# Reading a minibinder interface, one mutation at a time

Our target is an XRE family transcriptional regulator from Limosilactobacillus.

Here is its sequence: MDNLNEIAQELIKFEREHDMNDNQVAFGSHLSVERIHDIKSGNSNATDEEAELIERFMQSNNTSND

And here is the starting minibinder: SMENYSPAETAEYVAHVRMSAADFIEWLKSDGKEQALKDIAKGRPLVEFALEEAGNNKEIRKALKEFQKALDDYERKLNA

This is the structural model for those sequences.
């Protein structure tokens, strides 16, 4: 699904731009580091709920990092 | 907000916080001093935000304060 591939690409870009790692994203999105790693690698697709949690976390940090 | 989490939701998040803290510290050990200090500085606001979301949930606040202490202790060690 294009949306699911897009979340992985957004995660990679977000981590690079914010100098964050999988542990920090996992903590902030209420997901395991293994899930974040699997989603980023394409090894497993994010569920709709997981994608929402990840998107919400990334949006919160973009606003805070103005 | 996590303030109104059920006991089961609270226990799950507390486990998440403690696992995240352990993983974070292990990650810091793999970095040199300068990068580890940057990672701590990036992680600290995330823990503070979670404390705000925890509200009056004492079990979650305790786990998050343990995470803060772990970051503080490791930062002190790096700067010793």
């Amino acid at each position: 699904m294009d949306n699911l591939n897009e979340i992985a690409q957004e995660l990679i870009k977000f981590e690079r731009e914010h100098d964050m790692n999988d542990n920090q994203v996992a903590f902030g999105s209420h997901l395991s580091v293994e899930r974040i790693h699997d989603i980023k690698s394409g090894n497993s697709n994010a569920t709709d709920e997981e994608a929402e949690l990840i998107e919400r976390f990334m949006q919160s940090n973009n606003t805070s990092n103005d | 907000s996590m303030e109104n989490y059920s006991p089961a939701e609270t226990a799950e998040y507390v486990a998440h916080v403690r696992m995240s803290a352990a993983d974070f510290i292990e990650w810091l050990k793999s970095d040199g001093k300068e990068q580890a200090l940057k990672d701590i500085a990036k992680g600290r606001p995330l823990v503070e935000f979670a404390l705000e979301e925890a509200g009056n949930n004492k079990e979650i606040r305790k786990a998050l304060k343990e995470f803060q202490k772990a970051l503080d202790d490791y930062e002190r060690k790096l700067n010793a």

Every structure and every change in binding that follows is predicted by computation, not measured.

## V47W

We begin with V47W, in the binder's second helix, which is predicted to weaken binding. Val47 rests against the target's Phe27, and with tryptophan there, the binder cannot be placed reliably. The large indole ring probably needs more room than this spot offers. The starting design remains our template, the best design so far and the one we mutate next.

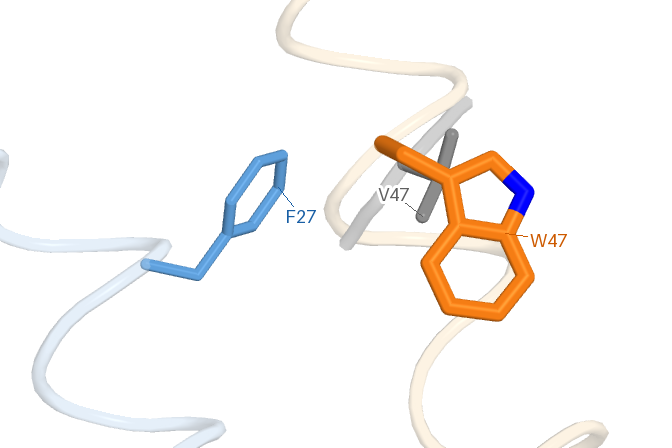
V47W beside target Phe27, with the old side chain in gray, the new one in orange and the target in blue. The close-ups each come from a single predicted structure, whose polar contacts are dashed; the text goes by what most predictions agree on, which may be fewer bonds.

## H16M

In the first helix, H16M is expected to reduce affinity sharply. His16 hydrogen-bonds to the backbone of target Phe27 and lies against Phe27, His30 and Leu31. Methionine has neither a ring nor a side-chain hydrogen-bond donor, which may be why the mutant has no convincing binding mode. We keep the histidine.

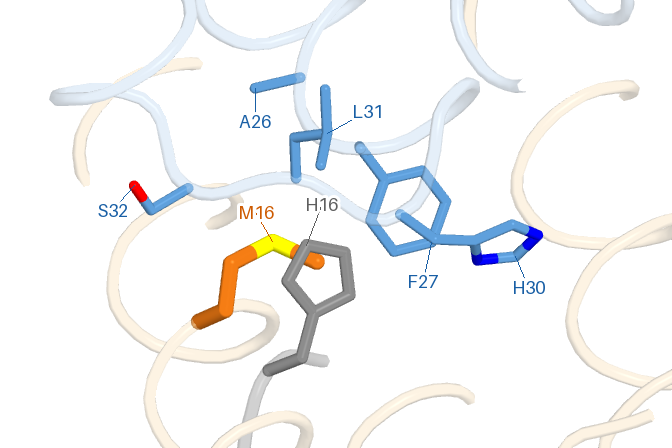
H16M with target Phe27, His30, Leu31 and their neighbors.

## L46E

Now take L46E, in the second helix. The predicted effect is strongly negative. Leu46 sits against the target's Gln24, Phe27 and Phe57, whereas the glutamate mutant has no dependable pose. Burying a carboxylate beside aromatic rings strips it of water, a likely source of the penalty.

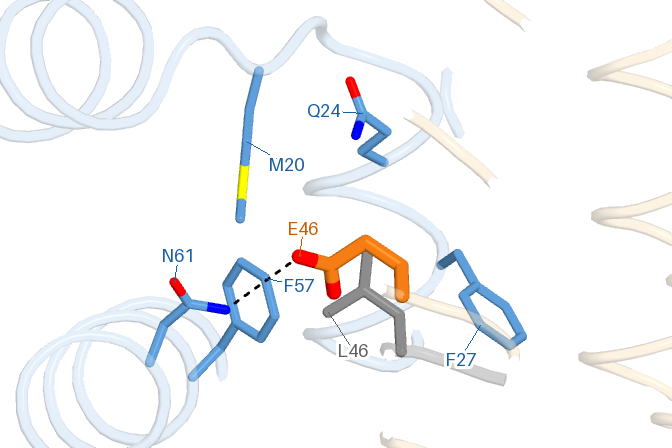
L46E among target Met20, Gln24, Phe27, Phe57 and Asn61.

## F49K

One turn along the same helix, F49K is predicted to strengthen binding. Phe49 makes no lasting contact with the target, while the lysine just grazes target Ser60. So light a touch explains little, though a flexible, charged side chain may suit this polar edge better than a hydrophobic ring. This mutant becomes the template.

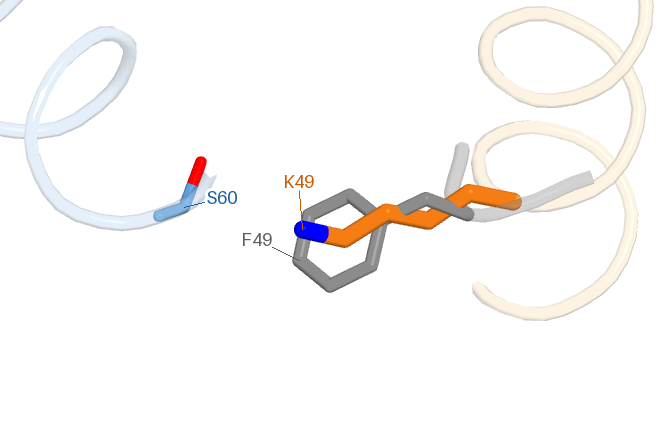
F49K next to target Ser60.

## Y13F

For Y13F, in the first helix, the predicted effect is negative. Tyrosine and phenylalanine both lean on the target's His30, so the contacts don't account for the difference. All we have removed is a hydroxyl, which suggests that it contributes something. Tyr13 stays.

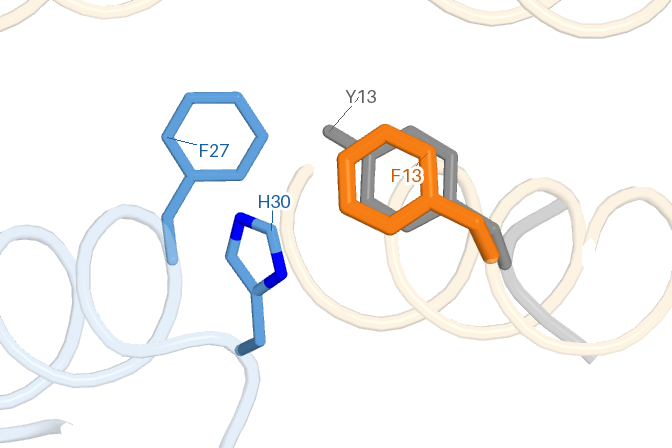
Y13F with target Phe27 and His30.

## L46H

We return to binder position 46 with L46H, which is predicted to weaken binding greatly. Leucine's fit against target Gln24, Phe27 and Phe57 gives way to an uncertain placement. Histidine is mostly uncharged, so charge alone cannot explain both this result and the glutamate one. The shared problem is plausibly polarity, together with the loss of leucine's shape.

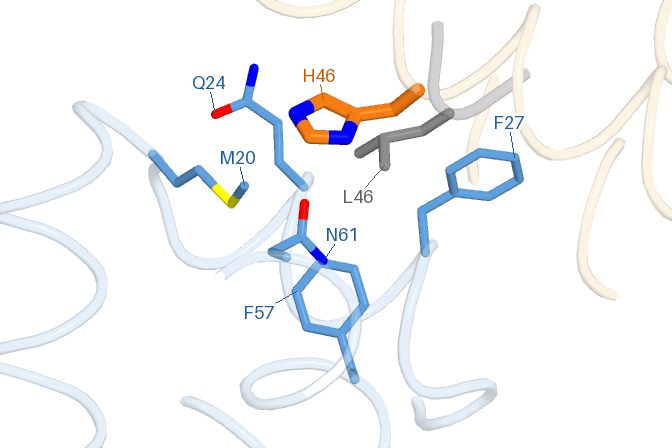
L46H surrounded by target Met20, Gln24, Phe27, Phe57 and Asn61.

## D39H

Earlier in the second helix, D39H is expected to reduce affinity substantially. Asp39 uses its backbone to hydrogen-bond with target Gln24, and with histidine no reliable complex emerges. Notice that histidine has the same backbone atoms, so this bond alone is no explanation. Perhaps the aspartate supports the local geometry that presents it.

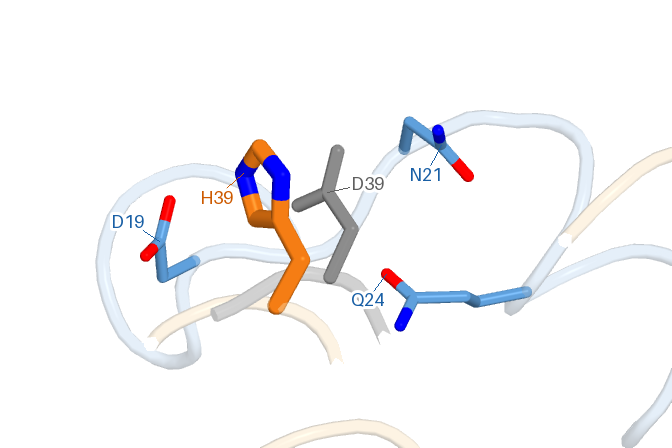
D39H near target Asp19, Asn21 and Gln24.

## K42L

K42L, also in the second helix, is predicted to weaken binding. Lys42 donates a hydrogen bond to the backbone of target His18 and lies alongside Asp19. Leucine still touches Asp19 but cannot form that bond, and it offers no positive charge to the acidic neighbor. Either loss could matter, and the template keeps its lysine.

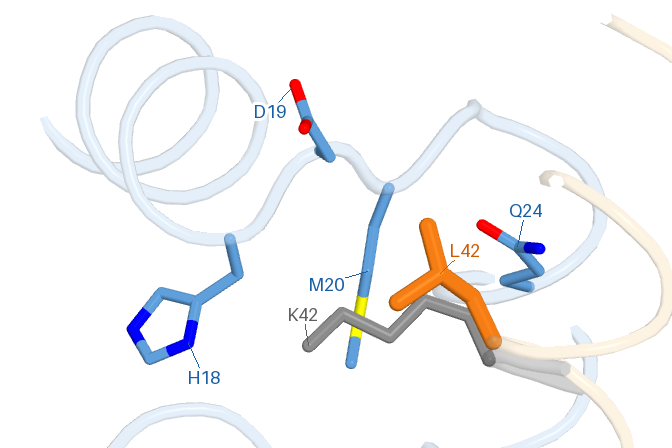
K42L with target His18, Asp19, Met20 and Gln24.

## Y13D

What about Y13D? Here the predicted effect is strongly negative. The short aspartate loses tyrosine's contact with target His30, and the hydrogen bond from binder His16 to the backbone of target Phe27 disappears too. Set beside the milder cost of phenylalanine, this suggests that a ring at position 13 helps hold this stretch of helix against the target.

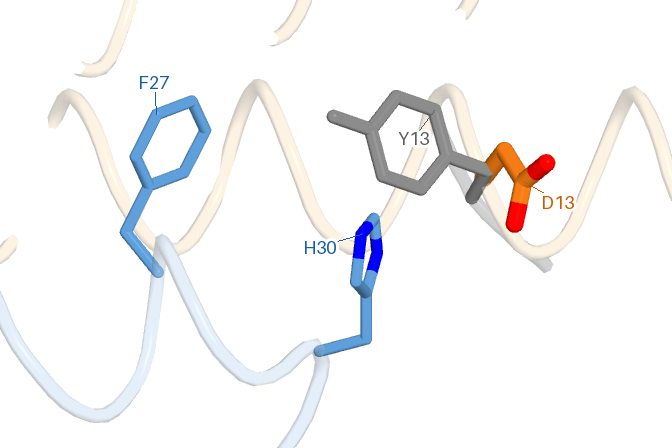
Y13D beside target Phe27 and His30.

## F24I

Further along the first helix, F24I is expected to reduce affinity. Phe24 lies against target Gln24, whereas isoleucine meets Ala26 and Phe27 as the whole binder shifts. Binder Tyr5 gains a hydrogen bond to target Arg56, and binder Glu12 comes up against the like-charged target Glu49. Meanwhile, binder His16 loses its hydrogen bond and its packing with target Phe27 and His30. The new contacts apparently don't repay those losses.

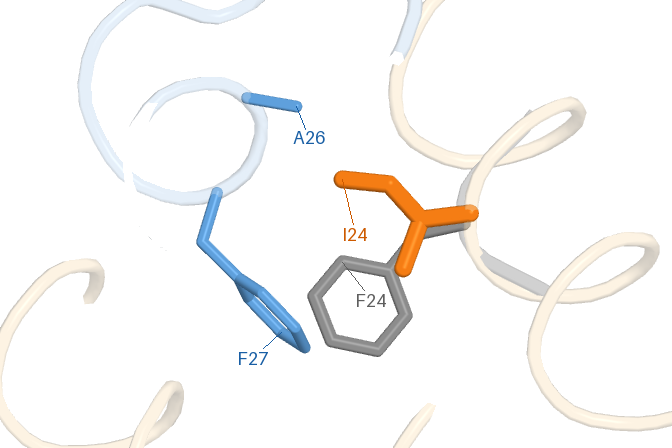
F24I with target Ala26 and Phe27, the old binder superimposed on the new pose.

## M19K

Staying in the first helix, M19K is expected to enhance affinity. Met19 has no persistent partner on the target, but lysine reaches the target's Glu34 and forms a salt bridge. Binder Asp23 now also lies near that glutamate, an unfavorable pairing that the bridge seems to outweigh. The template now carries M19K/F49K.

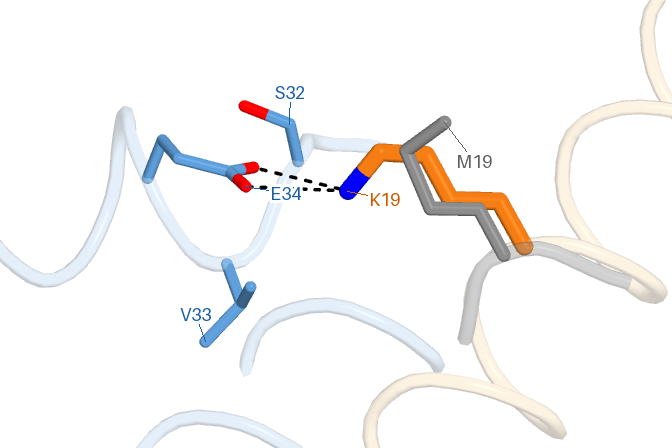
M19K facing target Ser32, Val33 and Glu34.

## F24S

Next is F24S, which is predicted to weaken binding severely. Where phenylalanine covers target Gln24, serine leaves the binder without a well-defined position. A small polar side chain presumably cannot fill the space left by the ring, whether against the target or within the binder itself.

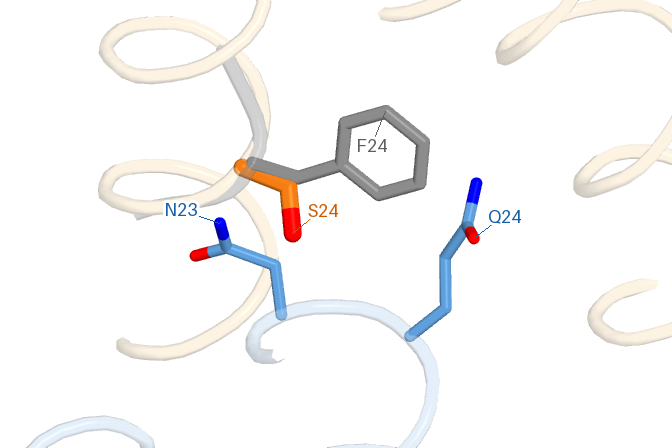
F24S with target Asn23 and Gln24, the mutant overlaid on the template's pose.

## D23Q

One residue back, D23Q has a negative predicted effect. Asp23 touches target Val33 and sits close to the like charge of Glu34. Glutamine removes that repulsion and keeps the Val33 contact, but elsewhere binder Lys42 loses its contact with target Asp19. Relieving a charge clash, then, does not guarantee a better design.

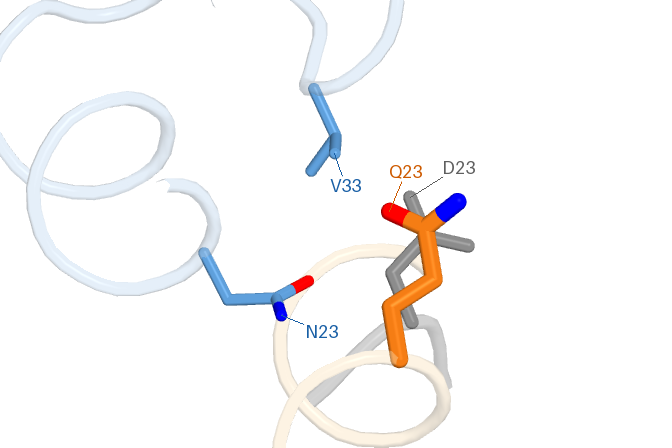
D23Q alongside target Asn23 and Val33.

## D23N

D23N is predicted to weaken binding as well. Asparagine is close to aspartate in size and has no charge to repel target Glu34, yet it only brushes the target's Val33 and Asn23. Since both amides fare worse, the carboxylate may do something useful that the interface contacts don't reveal, perhaps pairing with the binder's own Lys19 a turn away.

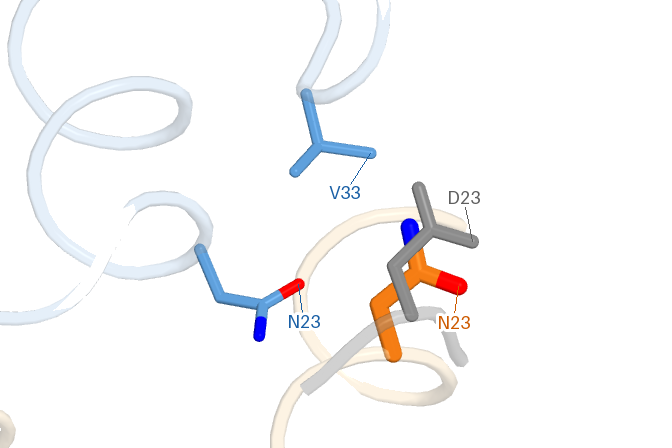
D23N with target Asn23 and Val33.

## F24L

With F24L, affinity is expected to fall steeply. Phenylalanine's contact with target Gln24 is replaced by a complex too uncertain to interpret. Leucine and isoleucine are both hydrophobic, and like serine both fall short, so this position seems to need the size or flat shape of the ring.

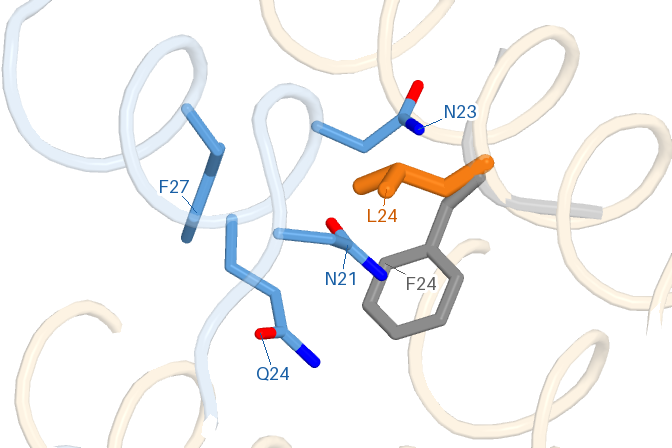
F24L with target Asn21, Asn23, Gln24 and Phe27, the mutant placed in the template's pose.

## G43M

Back in the second helix, G43M is predicted to strengthen binding. Glycine scarcely reaches target Gln24, while methionine settles against both Gln24 and Phe27. Binder Phe24 gives up its own contact with Gln24 in the process. The flexible, nonpolar side chain probably fills space that glycine leaves empty, and it may also steady the helix. We carry it into the template.

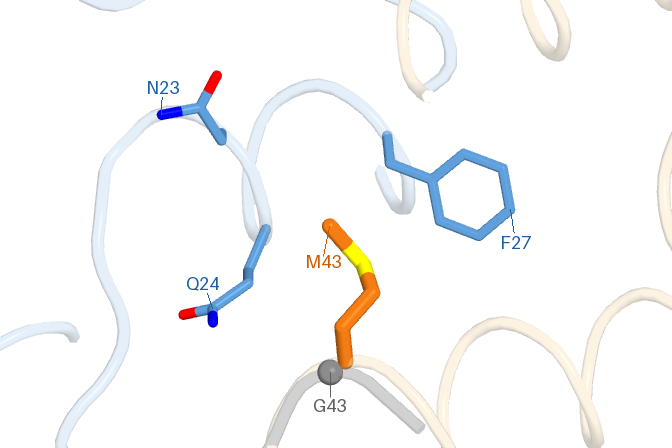
G43M with target Asn23, Gln24 and Phe27.

## K49S

K49S leaves predicted binding essentially unchanged. In this template, Lys49 hydrogen-bonds to target Ser60. Serine makes no regular contact, while binder Phe24 regains its contact with target Gln24. The hydrogen bond therefore looks dispensable, and the earlier gain from F49K may owe more to replacing phenylalanine with something polar. The template keeps Lys49.

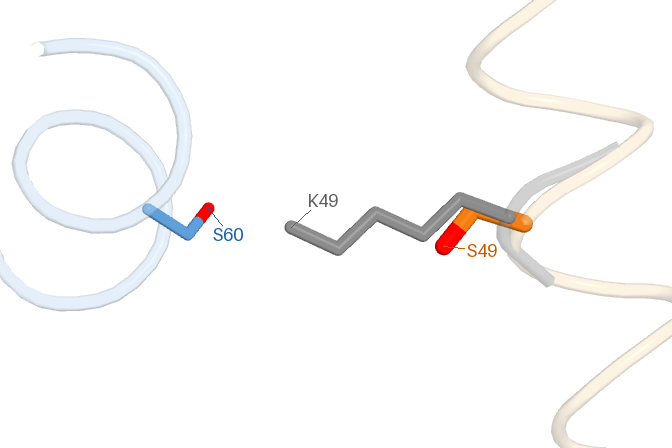
K49S next to target Ser60.

## M19K/G43M/F49K

The best design of the series combines M19K/G43M/F49K. It is predicted to bind far more strongly than the starting design, and its interface is modelled with confidence.

Here is its sequence: SMENYSPAETAEYVAHVRKSAADFIEWLKSDGKEQALKDIAKMRPLVEKALEEAGNNKEIRKALKEFQKALDDYERKLNA

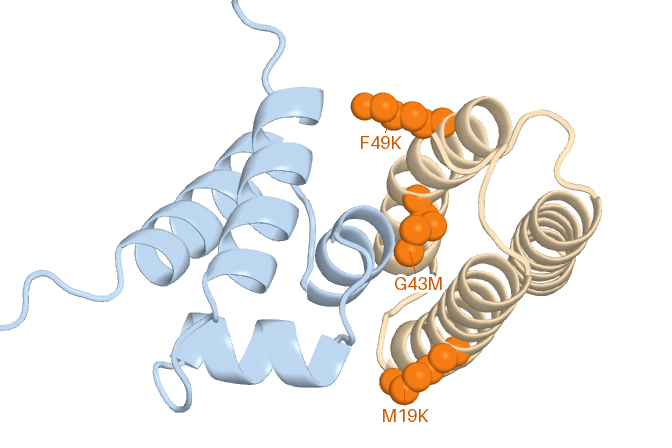
The whole final complex, with the target in pale blue, the binder in pale orange and the side chains of M19K/G43M/F49K as orange spheres.

So what does this target want from a binder? Above all, the predictions favor a snug, largely nonpolar cradle for its Phe27, formed here by binder His16, Ser20, Met43, Leu46, Val47, Ala50, Leu64 and Phe67. Within it, they prefer leucine to polar side chains at 46, compact valine to tryptophan at 47, and methionine to glycine at 43.

Around that center, they favor rings on the binder's first helix: His16 for its hydrogen bond to the target backbone, Tyr13 against target His30, and Phe24, which ends up against target Asn23. They also favor lysine at 19 to pair with target Glu34, lysine at 42 to reach the backbone of target His18, and aspartate at 39 beside target Gln24. Binder position 49 does about equally well with lysine or serine.

As for what to avoid, the predictions argue against crowding the target's Phe27, making binder position 46 polar, or trading away those first-helix rings. They also argue against swapping binder Asp23 for an amide, even though it sits near a like charge.